# Reshaping a nanobody against a CENP-V/GFA domain

The binder covers a patch of β-strands, with neighbouring loops and helices, on a bacterial CENP-V/GFA domain-containing protein. The patch mixes aromatic, aliphatic and acidic side chains.

Target: MVASISGSIQGDECIESYFFCQHCGVYTVEVYWDMFSGDEKASVHGPVSKAEGDAQVELIGQCSRPWDKKCRCPAHLSYFGESLD

Starting nanobody: QVQLVESGGGLVQAGGSLRLSCTASGRTRIVNVMAWFRQAPGKERDRVSAISLGGGSTWYHDSVKGRFTISRDNAKNTVYLQMNSLKPEDTAVYYCAAHRAFVLDPDDEYDYWGQGTQVTVSS

Co-folded model of the target and the binder:
Amino acid sequence: MVASISGSIQGDECIESYFFCQHCGVYTVEVYWDMFSGDEKASVHGPVSKAEGDAQVELIGQCSRPWDKKCRCPAHLSYFGESLD
Amino acid sequence: QVQLVESGGGLVQAGGSLRLSCTASGRTRIVNVMAWFRQAPGKERDRVSAISLGGGSTWYHDSVKGRFTISRDNAKNTVYLQMNSLKPEDTAVYYCAAHRAFVLDPDDEYDYWGQGTQVTVSS
Repeated sequence: MVASISGSIQGDECIESYFFCQHCGVYTVEVYWDMFSGDEKASVHGPVSKAEGDAQVELIGQCSRPWDKKCRCPAHLSYFGESLD
Repeated sequence: QVQLVESGGGLVQAGGSLRLSCTASGRTRIVNVMAWFRQAPGKERDRVSAISLGGGSTWYHDSVKGRFTISRDNAKNTVYLQMNSLKPEDTAVYYCAAHRAFVLDPDDEYDYWGQGTQVTVSS
């Protein structure tokens, strides 16, 4: 895992975790939702290009608390946009 | 529940332009990636373009790069596809789609779909 970021979205927690495959030269991203209803959902996304994944990893790296779903630093706001609680 | 409604399709001559719109309603804050697909008669549905509503990243299929531009207006819960330099090969039903993940994956599956809007490009 290269980077991970957690955000709160209308009471649901979203965690997006970036994994780089050095042999493949691309990222995969694991997306986990812990919904307010108690339901949980996990999915795998990819391939994500190296250029796009590197940009998101760099953005996440600007946050000192990427695991904190309640963080509202500039990186969190840029990543989650207006959806962020 | 999320509903997606496309508009802006029509008949246009080759070389012309159209602008498609897709407006989301319902629980729109769980709509974080929106995409355009198209399906010509007798063909599989193709991915055209996608946009992340969080970070603003965009993706384009090679066949439309430089001609199509995806954009958003978050205040209106609307995504646009500006289609320039249209070719007869662009003739298709265009569908808007959405999902709640923030990562932009060109190969993603989508949870919500519109009914489609016809685009016809005559030679």

The structures are computer models, and all effects on binding are predicted from them rather than measured. Numbering is sequential along each chain, not an antibody scheme. Mutations are always in the binder, and each trial is compared with the parent, the best design so far.

## Trial 1: R100I

Q: What does R100I do in CDR3?

A: It is predicted to diminish binding sharply. R100 lies against target W33, and the mutant has no reliable pose. Arginine's flat, charged tip may suit that aromatic ring better than a short, branched hydrocarbon does.

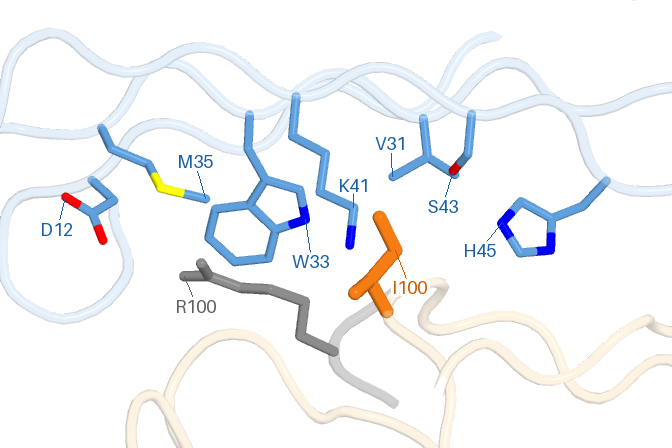
R100I near target W33, with the old side chain gray, the new one orange and target residues blue. In every panel, a dashed line is a polar contact in that particular model; some don't hold up in repeat predictions, and the text doesn't count them.

## Trial 2: R100E, V103A, D107T

Q: How do these three CDR3 mutations fare?

A: They underperform badly in silico, with no dependable pose. R100E reverses the charge beside target W33, V103A trims a side chain touching target E16, V29 and H45, and D107T alters a marginal contact. Their effects cannot be separated.

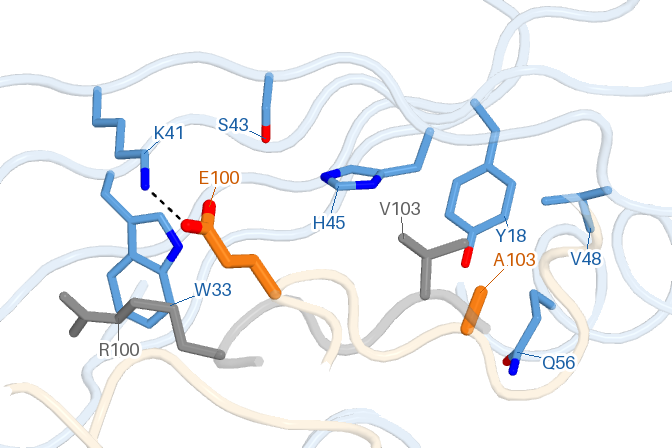
V103A and R100E with target W33 and H45.

## Trial 3: R27V, F102L, L104V

Q: What follows from R27V in CDR1 with F102L and L104V in CDR3?

A: The result is a much poorer predicted binder, its placement uncertain. R27 and L104 only graze the target, whereas F102 nestles among target I9, C14, E16, W33, Y79, F80 and S83. Losing that ring is the likeliest cause, though unproven.

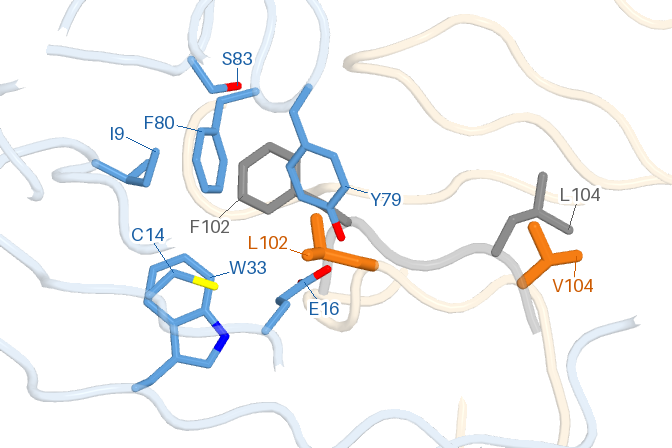
F102L and L104V, overlaid on the parent's pose, with target I9, W33 and F80.

## Trial 4: R27L, L104V, P106F

Q: What if L104V comes with R27L and P106F instead?

A: The variant underperforms in silico and has no trustworthy pose. All three original residues merely brush the target, so lost contacts do not explain this.

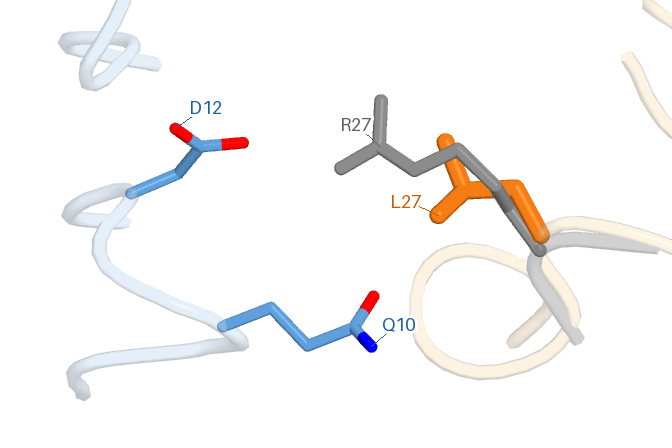
R27L, overlaid on the parent's pose, with target Q10 and D12.

## Trial 5: H99D, A101P, V103A

Q: How does CDR3 respond to these three mutations?

A: They are predicted to weaken binding greatly, leaving no convincing pose. H99 has no stable target contact, but A101 rests on target V31 and H45. Proline could distort the loop there, while V103A again removes packing surface.

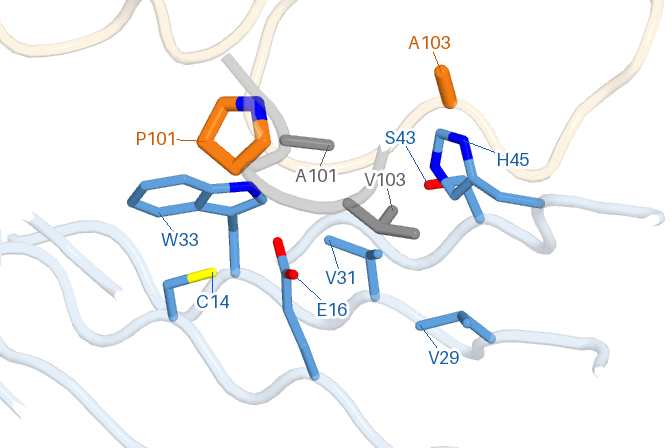
V103A and A101P, overlaid on the parent's pose, with target V29, V31 and H45.

## Trial 6: S52Q, G55S, D105Y

Q: What comes of S52Q and G55S in CDR2 with D105Y in CDR3?

A: The trio is predicted to boost binding and becomes the parent. The longer Q52 reaches the backbone of target Y79 with a new hydrogen bond, while S55 stays marginal. Y105 trades aspartate's contacts with target H45 and G46 for packing on target V48 and E52.

The pose shifts, adding a backbone hydrogen bond between binder G54 and target E82, while binder N32 and D108 lose their bonds to target S83 and H45. No single mutation can be credited.

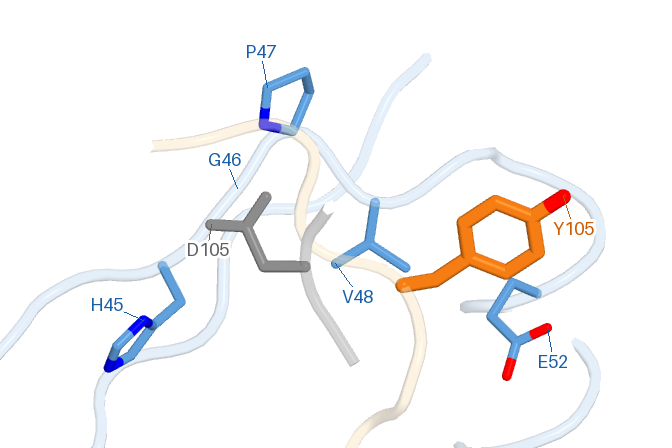
D105Y with target H45, G46, V48 and E52.

## Trial 7: P106A, D107E

Q: What happens when these CDR3 neighbours change together?

A: The pair strongly outperforms the parent in silico and is kept. Where proline had no lasting contact, A106 packs on target H45, as binder E109 now does too. E107 goes beyond aspartate's glancing touch, resting on target P47 with a backbone hydrogen bond. Removing proline may let the loop settle closer.

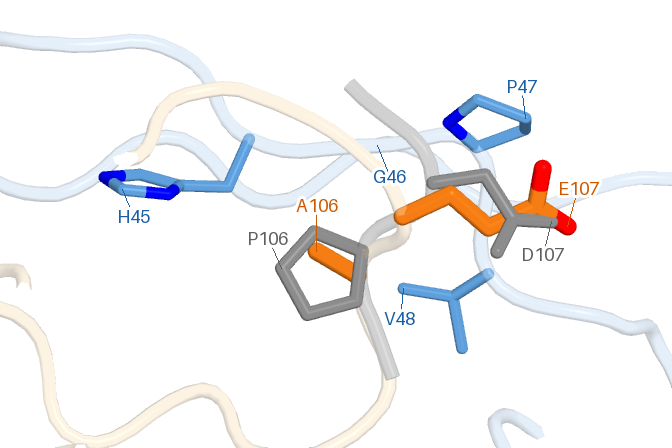
D107E and P106A with target H45 and P47.

## Trial 8: S55D, A106V

Q: How do S55D in CDR2 and A106V in CDR3 compare with the new parent?

A: They make a far poorer predicted binder, without a reliable pose. Valine may crowd target H45 where alanine fits, or D55 may repel nearby target E82.

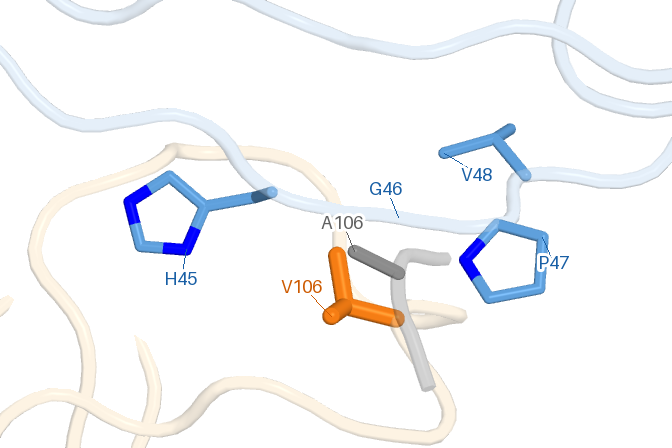
A106V with target H45 and P47.

## Trial 9: G54K

Q: What is the effect of G54K in CDR2?

A: Predicted binding weakens drastically, and no clear pose emerges. G54 bonds backbone to backbone with target E82. Although lysine complements that residue's charge, the close approach may need glycine's small size or flexibility.

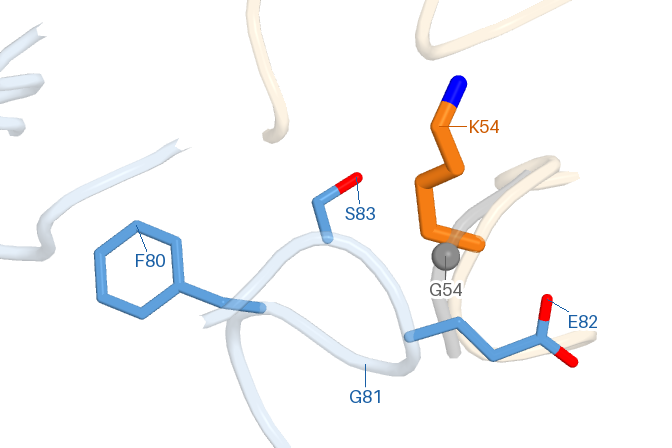
G54K with target G81 and E82.

## Trial 10: G54R, V103Y

Q: What about G54R in CDR2 with V103Y in CDR3?

A: This variant underperforms heavily in silico, its pose unresolved. Both mutations add bulk at close contacts: position 54 against target E82, and position 103 against target V29 and H45.

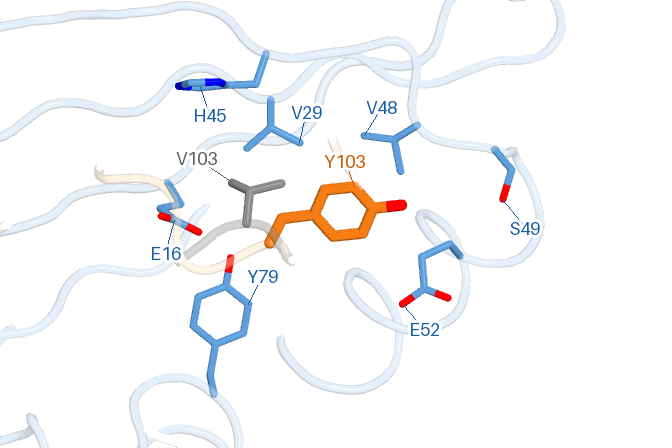
V103Y with target E16, V29 and H45.

## Trial 11: R29Y, G54T, R100F

Q: How does one mutation in each CDR play out?

A: The set is predicted to diminish binding severely, with no credible pose. In this parent, R29 and R100 form salt bridges with target D12, besides touching target Q10 and W33 respectively. Neutral rings cannot replace that charge pairing, and G54 is lost as well.

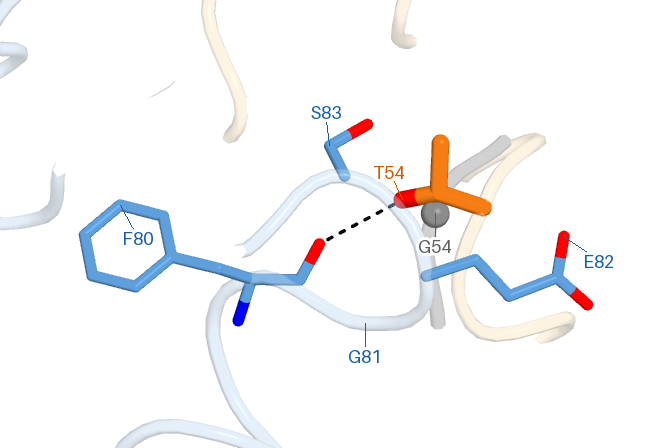
G54T with target G81 and E82.

## Trial 12: A101D

Q: What does A101D do in CDR3?

A: It is predicted to strengthen binding and is carried forward. Aspartate keeps alanine's packing on target V31 and H45 and adds hydrogen bonds to target W33, S43 and H45. These apparently outweigh the like charge of nearby target E16.

Binder N32 regains its bond to target S83, and D108 engages target H45. Meanwhile, V103 loses its backbone bond to target E16, and E107 lets go of target P47.

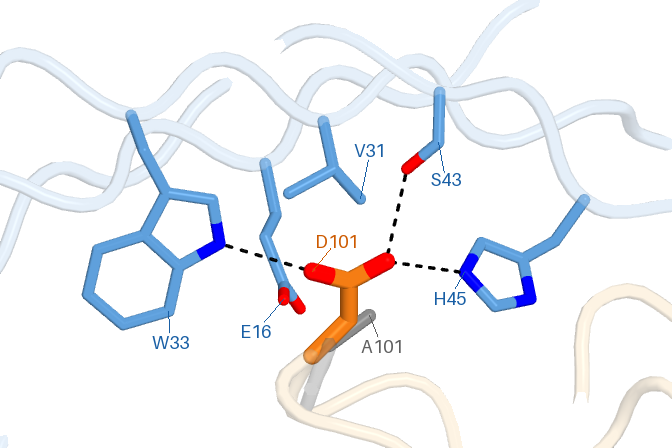
A101D with target E16, W33, S43 and H45.

## Trial 13: F102M, V103N, E109Y

Q: Where do these three CDR3 mutations lead?

A: They give a much poorer predicted binder. M102 keeps most of phenylalanine's contacts but loses target C14. N103 hydrogen-bonds to target E16 and Y18 but leaves target H45, which Y109 touches as glutamate did. Binder D101 loses its bond to target S43. The new polar contacts seemingly cannot offset these losses.

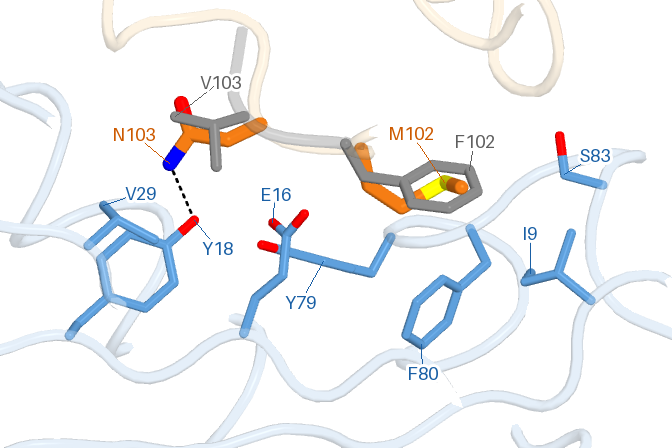
F102M and V103N with target I9, E16, Y18 and F80.

## Trial 14: N32Q, Y105S, D111L

Q: What results from N32Q in CDR1 with Y105S and D111L in CDR3?

A: The design substantially underperforms in silico. Q32 preserves the hydrogen bond to target S83, and L111 gives up only a faint contact with target K41. Y105 lies on target E52 and Q56, whereas the smaller serine touches V48 and E52. Lost aromatic surface may matter, but these modest changes hardly explain the drop.

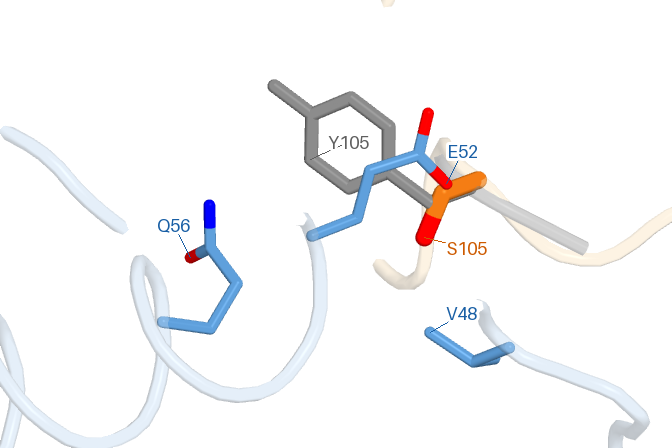
Y105S with target V48, E52 and Q56.

## Trial 15: N32D, R100Q, D101Q

Q: How do these polar swaps in CDR1 and CDR3 fare?

A: They are predicted to weaken binding greatly, and the pose becomes uncertain. N32D puts a charge on the residue bonded to target S83, and R100Q removes one beside target W33. Q101 may be too long for aspartate's hydrogen bonds.

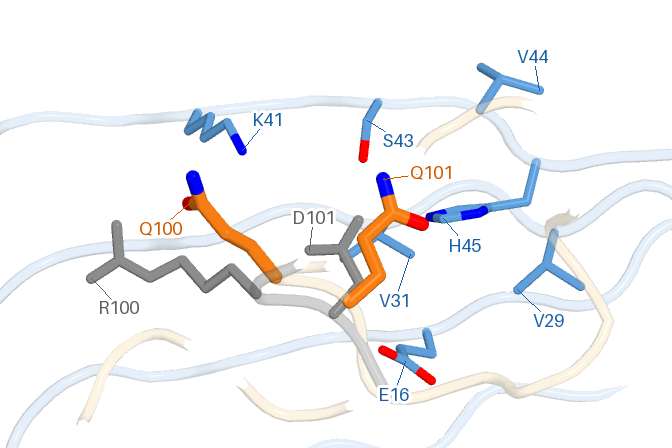
D101Q and R100Q, overlaid on the parent's pose, with target V31, S43 and H45.

## Trial 16: G54S, R100Y, F102K

Q: What do G54S in CDR2 and R100Y and F102K in CDR3 produce?

A: Predicted binding diminishes steeply, with no dependable pose. F102K brings charge into the largely hydrophobic site around target I9, W33 and F80. The other mutations replace G54 and R100, each already sensitive to a lone substitution.

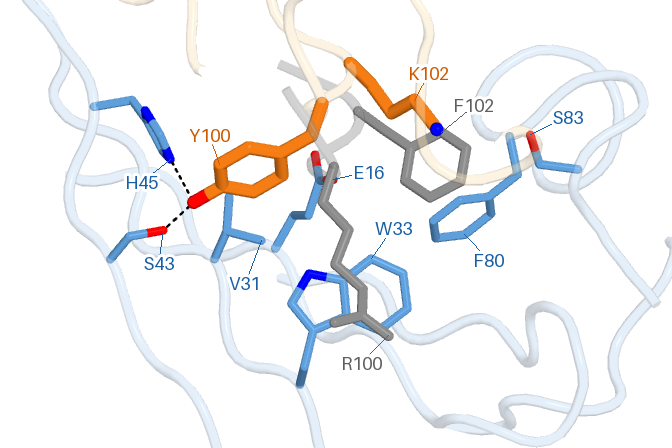
F102K and R100Y with target E16, W33 and F80.

## Trial 17: V103G

Q: What does V103G do in CDR3?

A: It makes a far poorer predicted binder. Glycine restores the backbone bond to target E16 but gives up packing on target V29 and H45. Binder Y105 moves from target E52 and Q56 to E16 and V29, and H99 leaves target H45. Valine probably both fills this spot and steadies the loop.

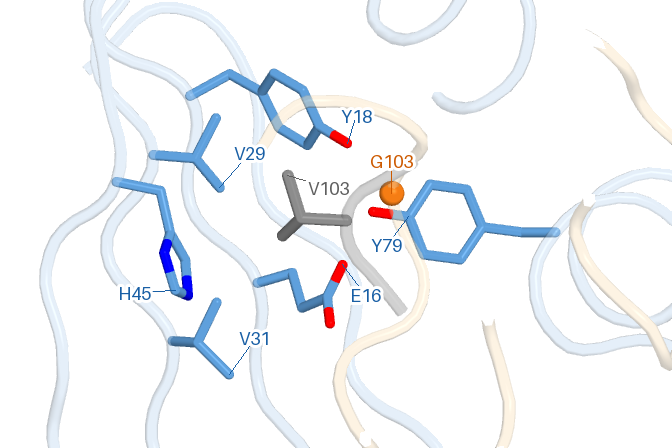
V103G with target E16, V29 and H45.

## What this target wants

The best design comes from trial 12 and carries S52Q, G55S, A101D, D105Y, P106A and D107E. It far outperforms the start in silico, with a confidently modelled interface.

Final nanobody: QVQLVESGGGLVQAGGSLRLSCTASGRTRIVNVMAWFRQAPGKERDRVSAIQLGSGSTWYHDSVKGRFTISRDNAKNTVYLQMNSLKPEDTAVYYCAAHRDFVLYAEDEYDYWGQGTQVTVSS

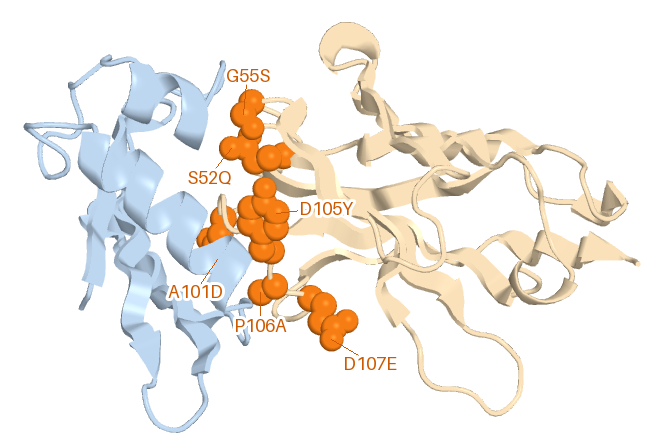
The final complex, target pale blue and binder pale orange, with mutated side chains as orange spheres.

The predictions favor an interface carried by CDR3. Single mutations support arginine at 100 against target W33, a short hydrogen-bond acceptor, aspartate, at 101 beside target W33, S43 and H45, and compact, hydrophobic valine at 103 on target V29 and H45. In CDR2, they support glycine at 54 against target E82.

Combined mutations give less certain support for phenylalanine at 102 among target I9, C14, W33 and F80, tyrosine at 105 on target E52 and Q56, small alanine at 106 on target H45, and glutamine at 52 reaching the backbone of target Y79.

The models disfavor adding a side chain at 54, removing the positive charge at 100, replacing the ring at 102, and making 103 smaller, bulkier or polar.